# Mutating a nanobody against a DUF6475 protein

The target surface covered by this nanobody was a patch of helices and loops, where a loop bearing a tryptophan and a lysine lay among nonpolar side chains and accessible backbone groups. The target was a DUF6475 domain-containing protein from Desulfovibrionaceae, possibly just one domain of it. All structures and binding changes here came from computational prediction, not from measurement.

Target sequence: MDWNNIAERDVFLKRFLGLCELFGVAADEFKTELYFRALSGFSAQEVVRGIDRAVTQCRFFPKPVELLELIQGCPEDIAEVEAGKVVEAVKRVGSWKSVVFDDAVTAAVVEQGFGGWVKLCSDMTARDEKWFRKDFCRLYVSFARQNVRVTGALAGQAAIANNAHCNKYLEPVALVGNAQKAQAIFAAGSKGQGTPIAMLAGNVSKKLAVEALDG

Starting nanobody: QVQLVESGGGLVQAGGSLRLSCAASGRTFSSFSMAWFRQAPGKEREFVAAVDRDGSTHYADSVKGRFTISRDNAKNTVFLQMNSLKPEDTAVYYCAAEGIDPDSPDGYLKTYWGQGTQVTVSS

This is the structural model for those sequences.
Amino acid sequence: MDWNNIAERDVFLKRFLGLCELFGVAADEFKTELYFRALSGFSAQEVVRGIDRAVTQCRFFPKPVELLELIQGCPEDIAEVEAGKVVEAVKRVGSWKSVVFDDAVTAAVVEQGFGGWVKLCSDMTARDEKWFRKDFCRLYVSFARQNVRVTGALAGQAAIANNAHCNKYLEPVALVGNAQKAQAIFAAGSKGQGTPIAMLAGNVSKKLAVEALDG
Amino acid sequence: QVQLVESGGGLVQAGGSLRLSCAASGRTFSSFSMAWFRQAPGKEREFVAAVDRDGSTHYADSVKGRFTISRDNAKNTVFLQMNSLKPEDTAVYYCAAEGIDPDSPDGYLKTYWGQGTQVTVSS
């Protein structure tokens, strides 16, 4: 959220002042500004949802850290959701296509914790899924707290073959999770590689909104 | 279990063409992504081309514009049309299938390989 964005500020103020009234807490300008700064790393919609959760989940007016938890969720809970996304992606996408998750911490765990997308797909079995979920969650919480992130696509076998011969083209990628968030993570990684998304060749997955790319 | 049998390899002069076929046994061909890999003596196996369940295709840059992968789900067959062949295309070509085998009790991703077919491109 940006304080200079009047629409975002008004959305925040309506919800925050309503929360103050509900809990019988005086809303002064200084307190309001401190709460806004503490939450400025999130979208107005995310902050509104967090404040709405506080209405039903808090006994007392929430401190900034309590609102942060209501917005973000507990890293341990997020890790379990993200582990499920990875298992599903192994089954639905496979190792030949590249993949982009809608969570840069998830990408970091796959790349740095499990040796990359191809190796993860090769090593995972139904027998080992329970062990994978446990190890993934442990690493996810650690990487999230240390702010370890990976952007761009996690390379599949086709992308590895193309990078070995020419760095001119990127393979189409499968987006996993929220398509807009995954696309942003893909674009952030592409800036350092010099190849525009519009130059991707071949077909794109059902989850990929890259129809504007000329193949 | 899925069994893959390649055919259509052989000796061809540079600039020539070959069509490789891979016949798949089993009742779930349409649920697998199909690919061709190749391996020259003393080198690592490398990806050549893939066709997904939805018909989407992917190619290594070294073969783009020269090779075409296709599949016929009614015949449980995948094809690799190889045009404008070069001596560096000389290798054993392997058919591969990747997907969830419904006959497997774990319901997990599996990869199956054929025995390979030799392609030799002479100068």
């Amino acid at each position: 959220m940006d304080w200079n964005n009047i629409a975002e500020r008004d959305v925040f103020l309506k919800r925050f002042l309503g929360l103050c009234e509900l809990f019988g807490v005086a809303a002064d300008e200084f307190k309001t500004e401190l709460y806004f700064r503490a939450l400025s790393g999130f979208s107005a919609q995310e902050v509104v949802r967090g404040i709405d959760r506080a209405v039903t989940q808090c006994r007392f007016f929430p401190k900034p850290v309590e609102l942060l938890e209501l917005i973000q969720g507990c890293p341990e809970d997020i890790a379990e959701v993200e582990a499920g996304k990875v298992v599903e992606a192994v089954k639905r996408v496979g190792s030949w296509k590249s993949v982009v998750f809608d969570d840069a911490v998830t990408a970091a765990v796959v790349e740095q914790g499990f040796g990359g997308w191809v190796k993860l797909c090769s090593d995972m079995t139904a027998r080992d899924e329970k062990w994978f979920r446990k190890d993934f969650c442990r690493l996810y919480v650690s990487f999230a707290r240390q702010n370890v992130r990976v952007t761009g696509a996690l390379a599949g076998q086709a992308a590895i073959a193309n990078n070995a011969h020419c760095n001119k083209y990127l393979e189409p990628v499968a987006l996993v999770g929220n398509a807009q968030k995954a696309q942003a993570i893909f674009a952030a990684g592409s800036k350092g590689q010099g190849t525009p998304i519009a130059m991707l060749a071949g077909n794109v997955s059902k989850k990929l909104a890259v129809e504007a790319l000329d193949g | 279990q899925v069994q893959l049998v390649e055919s259509g390899g052989g000796l061809v002069q540079a600039g020539g063409s070959l069509r490789l076929s891979c016949a798949a046994s089993g009742r779930t061909f349409s649920s697998f992504s199909m690919a061709w890999f190749r391996q020259a003596p003393g080198k690592e196996r490398e990806f050549v081309a893939a066709v997904d369940r939805d018909g989407s295709t992917h190619y290594a840059d070294s073969v783009k514009g020269r090779f075409t992968i296709s599949r016929d789900n009614a015949k449980n067959t995948v094809f690799l049309q190889m045009n404008s062949l070069k001596p560096e295309d000389t290798a054993v070509y392997y058919c591969a299938a990747e997907g969830i085998d419904p006959d497997s009790p774990d319901g997990y991703l599996k990869t199956y390989w054929g025995q390979g077919t030799q392609v030799t491109v002479s100068s």

Numbering runs sequentially along each chain, without an antibody scheme. At the start, nanobody residues S33, A35, F37, A96 and E98 surrounded target W96. CDR2 met target K97, while CDR3 lay against target V90, K91, G94, S95, C121 and M124–A126. Each trial mutated the best nanobody so far, called the parent.

## Trial 1: D52A, Y108F, L109R

With D52A, Y108F and L109R, the nanobody was predicted to bind far more weakly. No reliable pose emerged. In CDR2, alanine could not keep D52's salt bridge to target K97. In CDR3, Y108 lost its hydroxyl, and arginine brought charge where L109 had touched target V90, G94 and C121. The lost bridge and the new charge were both plausible causes.

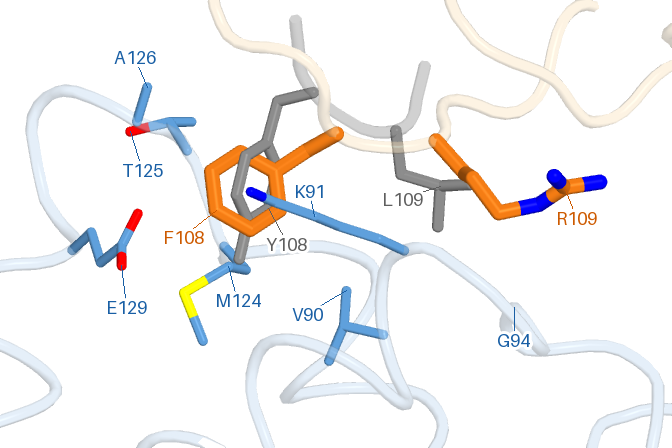
Y108F and L109R are shown near target V90, K91 and M124–A126, with old side chains gray, new ones orange and target residues blue. In every panel, a dashed line is a polar contact in that particular model; the text counts only contacts that most of the models share.

## Trial 2: S33G, E98M, D106S, Y108H

S33G, E98M, D106S and Y108H together made predicted binding much weaker. The complex could not be modelled with confidence. Glycine removed the CDR1 side chain touching target W96, and methionine could not reproduce E98's hydrogen bonds to target S95. Histidine offered less surface than Y108, whereas D106 had only grazed target A126.

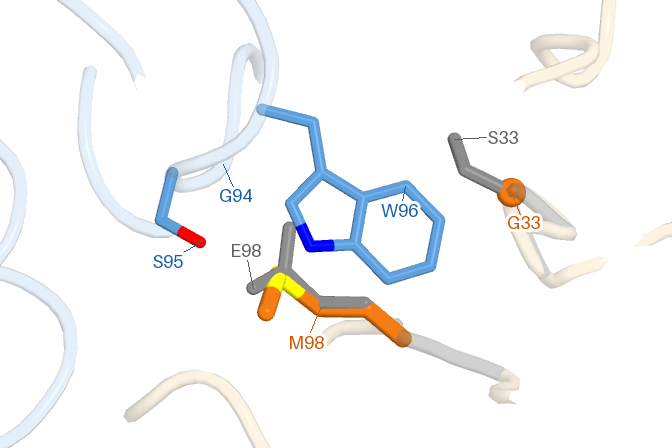
E98M and S33G are overlaid on the parent's pose beside target G94, S95 and W96.

## Trial 3: H58F, E98Q, L109F

The variant carrying H58F, E98Q and L109F was predicted to bind far more tightly. In CDR2, H58 had touched only target K97, but phenylalanine also reached W96, A158 and P172, a largely nonpolar site suited to its ring. Q98 shed the charge while keeping the hydrogen bonds to target S95. F109 retained target V90 and G94 and exchanged C121 for K91.

Better packing probably outweighed the contacts lost elsewhere, between nanobody F47 and target A161 and between nanobody Y108 and target T125. All three mutations were carried forward.

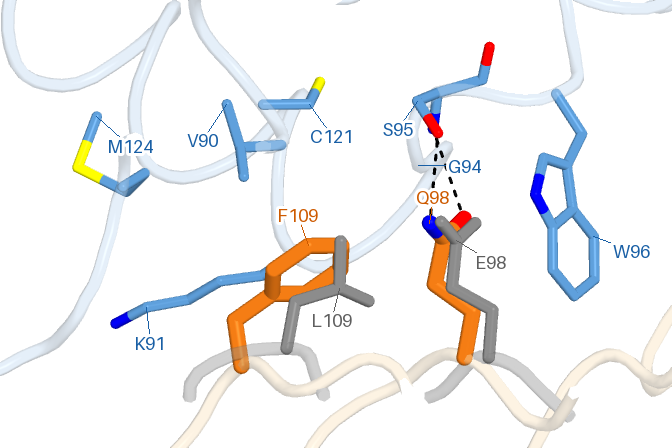
E98Q and L109F are shown with target V90, K91, G94, S95 and W96.

## Trial 4: S33D, A35L, Y108T

Predicted binding became much weaker with S33D, A35L and Y108T. No dependable pose was found. S33 and A35 both lay against target W96, so leucine in place of the small alanine may have crowded the ring. Y108 only brushed target A126 in this parent.

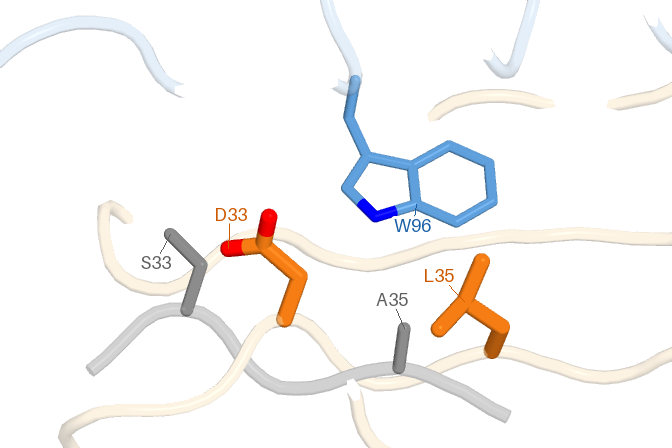
S33D and A35L are shown beside target W96.

## Trial 5: S33P, D52V, Y108D

S33P, D52V and Y108D gave a nanobody expected to bind far more weakly. Its placement was uncertain. Proline constrained the backbone beside target W96, valine could not form a salt bridge with target K97, and aspartate put a charge near target A126. Their effects could not be separated.

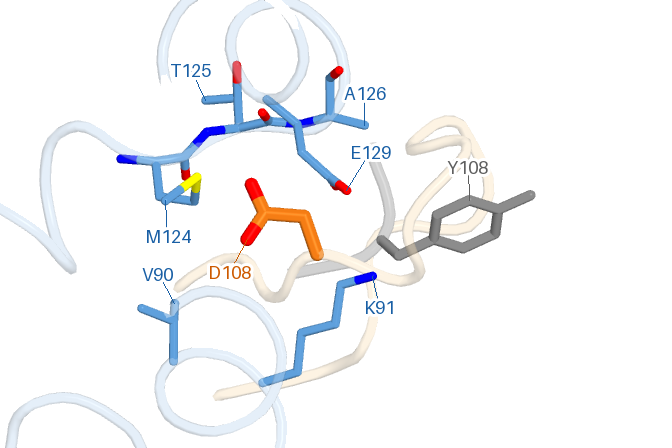
Y108D is overlaid on the parent's pose near target K91, M124–A126 and E129.

## Trial 6: S33D, I100V

The pair S33D and I100V was predicted to bind more tightly. D33 touched target W96 as serine had, and the shorter V100 in CDR3 still rested on target K91. Nanobody R53 lost its hydrogen bond to the backbone of target R92, so these contacts did not explain the gain.

Both mutations entered the parent. Evidently S33D could be accommodated, which shifted suspicion in trial 4 toward its companions.

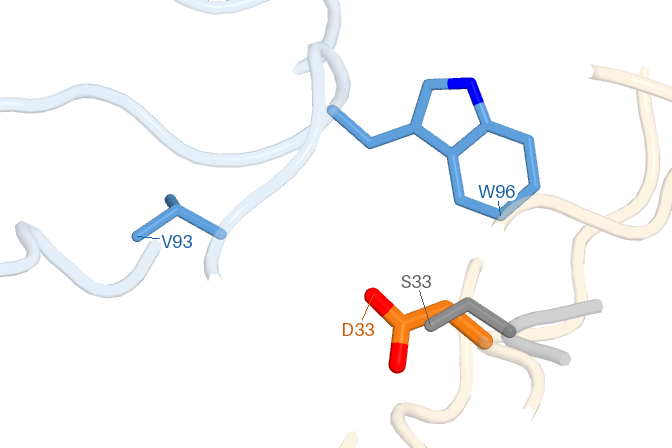
S33D is shown with target V93 and W96.

## Trial 7: D33I, M34I, R53D

After D33I, M34I and R53D, the nanobody was predicted to bind much more weakly. The model could not settle on a pose. D33 had lain against target W96, which M34 only skimmed, and branched isoleucines may have fitted poorly there. R53D reversed a CDR2 charge that had made only marginal contact with target K91 and R92.

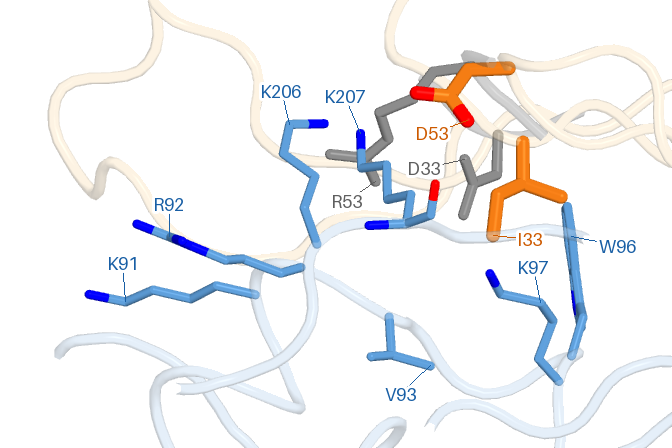
D33I and R53D are shown near target K91, R92, W96 and K97.

## Trial 8: Y108F, F109Y, T111D

Y108F, F109Y and T111D left predicted binding about the same. In this parent, Y108 lay against target K91 and M124–A126 and hydrogen-bonded to E129, whereas F108 rested on target D128 instead. Y109 kept the phenylalanine's contacts and added target C121 and T125, while position 111 stayed peripheral. Gains and losses may have cancelled, and the parent was retained.

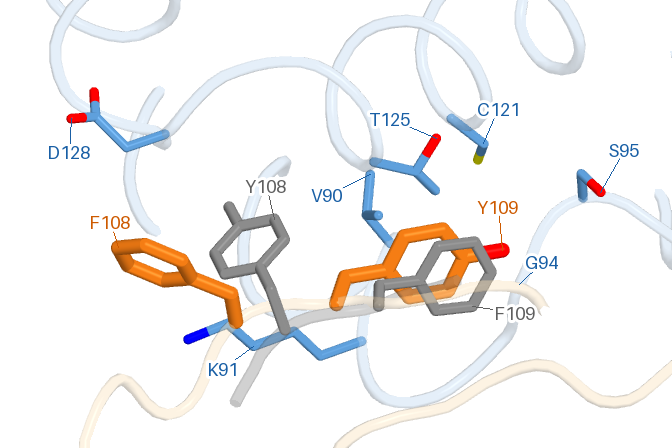
F109Y and Y108F are shown with target V90, K91, C121, T125 and D128.

## Trial 9: F58M, Q98T

Combining F58M with Q98T produced far weaker predicted binding. No trustworthy pose remained. Flexible methionine replaced the flat ring set against target W96, K97, A158 and P172. Threonine, although polar, was perhaps too short to make Q98's hydrogen bonds to target S95.

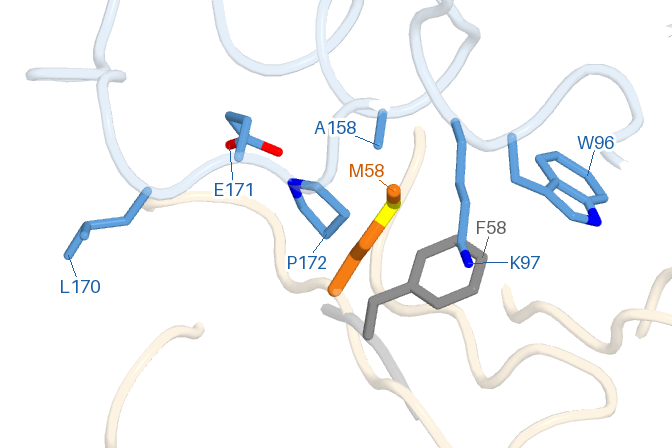
F58M is shown among target W96, K97, A158 and P172.

## Trial 10: D33R, D52P, A97E

The D33R, D52P and A97E variant was expected to bind much more weakly. It could not be placed reliably. Arginine added length and positive charge beside target W96, and proline removed the partner of target K97. Glutamate introduced a charge at the base of CDR3, where A97 had scarcely met target W96.

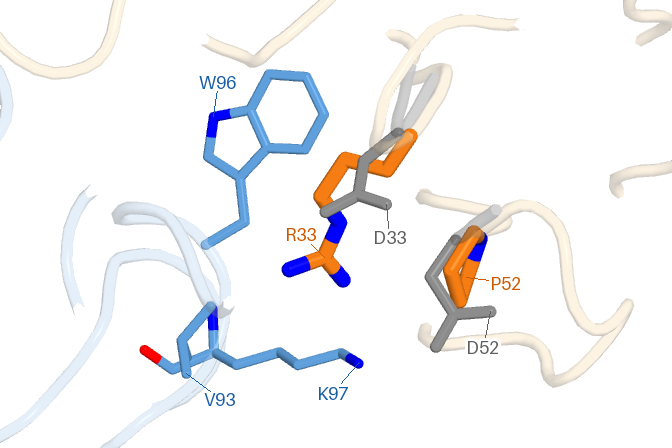
D33R and D52P are overlaid on the parent's pose beside target V93, W96 and K97.

## Trial 11: F58M, A96W

With F58M and A96W, predicted binding was far weaker. The pose was again unresolved. Besides losing the F58 ring, this variant put the largest side chain where nanobody A96 had directly touched target W96, so crowding was plausible. F58M had now appeared in two weaker variants, but never alone.

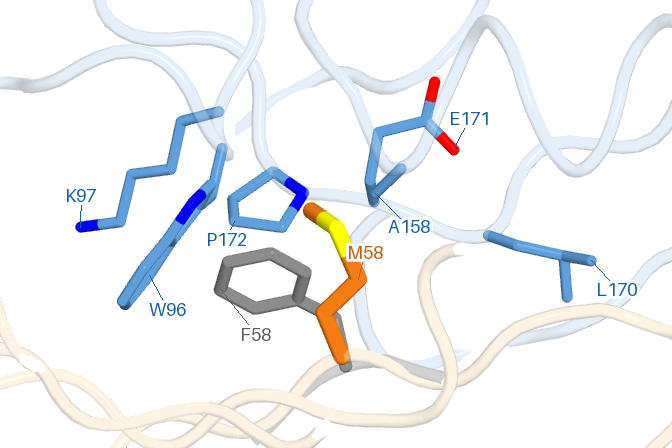
F58M is overlaid on the parent's pose near target W96, K97, A158 and P172.

## Trial 12: F58Y, Y59L, Y108V

F58Y, Y59L and Y108V made no clear difference to predicted binding. Y58 kept all of F58's partners, suggesting that either ring suited the site. L59 in CDR2 lost the backbone hydrogen bond from Y59 to target N162, V108 gave up nearly all the tyrosine's contacts, and D52 lost its packing against target K97. Those contacts therefore seemed dispensable here. The parent stayed.

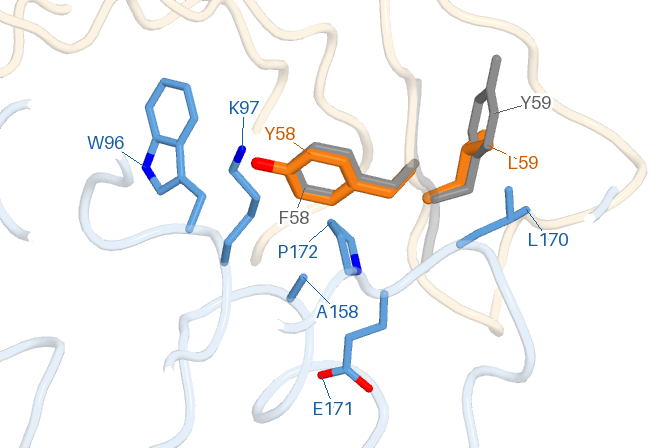
F58Y and Y59L are shown with target W96, K97, A158 and P172.

## Trial 13: D33T, A35Y, D52G, F109W

The set D33T, A35Y, D52G and F109W was predicted to bind far more weakly. No convincing pose resulted. Both CDR1 mutations bordered target W96, where tyrosine demanded much more room than alanine. Glycine abolished the salt bridge to target K97, and tryptophan enlarged the ring facing target V90, K91 and G94.

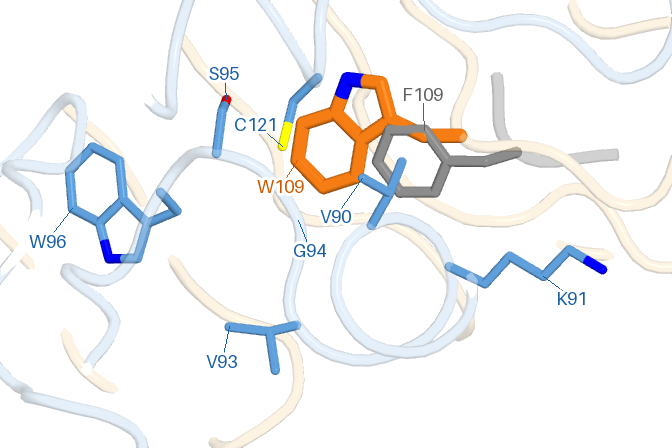
F109W is shown near target V90, K91, G94 and C121.

## Trial 14: A35I, A97M, Y108W

A35I, A97M and Y108W led to weaker predicted binding. I35 still touched target W96, M97 made no consistent target contact, and W108 gained target V87 but lost the hydrogen bond to E129.

The whole pose shifted, possibly to accommodate isoleucine. Nanobody F47 and A50 moved onto target W96 and D54 formed a salt bridge with K97, while F37, F47 and D52 lost packing against target Q157, A158 and K97, respectively.

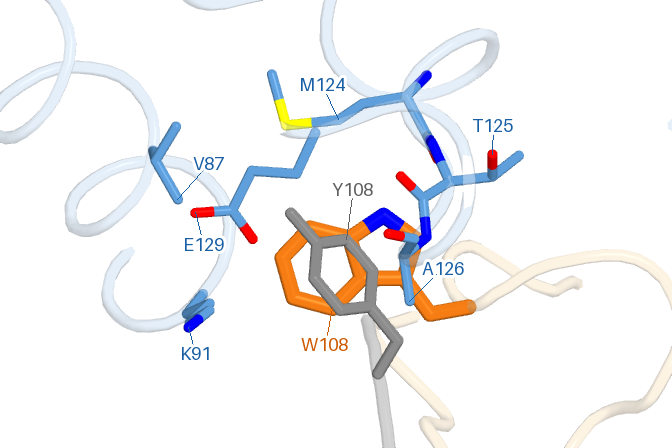
Y108W is shown with target V87, K91, M124–A126 and E129.

## Trial 15: S56Y, Y108Q, K110Q, T111V

The nanobody with S56Y, Y108Q, K110Q and T111V was predicted to bind more tightly. Neither S56 in CDR2 nor K110 in CDR3 had consistently touched the target. Now Y56 lay against target P172, and Q110 hydrogen-bonded to the backbone of target T125. Q108 traded the tyrosine's contacts for hydrogen bonds to the backbone of target M124, T125 and R127, an arrangement suited to glutamine's long reach and amide group. V111 remained peripheral.

Elsewhere, nanobody R53 settled against target R92, G107 hydrogen-bonded to target K91, and Q98 exchanged its bond to the target S95 side chain for one to the V93 backbone. All four mutations were kept, with the credit undivided.

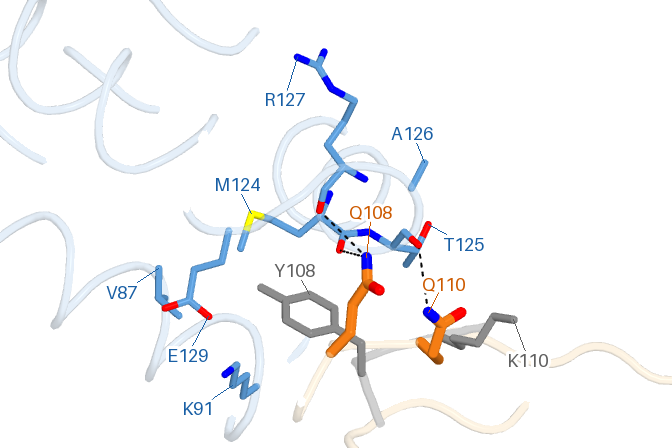
Y108Q and K110Q are shown beside target K91 and M124–R127.

## The resulting design

The best design came from trial 15 and carried S33D, S56Y, H58F, E98Q, I100V, Y108Q, L109F, K110Q and T111V. Its interface was modelled with confidence, and it was predicted to bind far more tightly than the start.

Final nanobody: QVQLVESGGGLVQAGGSLRLSCAASGRTFSSFDMAWFRQAPGKEREFVAAVDRDGYTFYADSVKGRFTISRDNAKNTVFLQMNSLKPEDTAVYYCAAQGVDPDSPDGQFQVYWGQGTQVTVSS

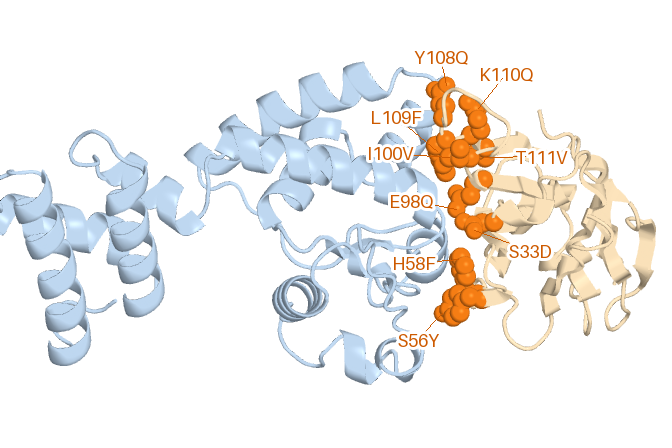
The final complex is shown with the target pale blue, the nanobody pale orange and the side chains changed from the start as orange spheres.

## What this target wants from a binder

The predictions favored a snug enclosure for target W96, built from nanobody D33, A35, F37, F58, A96 and Q98, with aspartate at 52 pairing with target K97. They favored phenylalanine or tyrosine at 58, and likewise at 109 against target V90, K91 and G94. Glutamine suited 98, where it bonded to the target backbone. Position 108 tolerated several side chains, but the best design used glutamines at 108 and 110 to bind the target backbone around T125, along with tyrosine at 56 on target P172.

The predictions disfavored variants that enlarged nanobody A35 or A96, replaced D52, lost the ring at 58, or put methionine or threonine at 98. Because mutations always came in groups, each of these preferences remained an inference.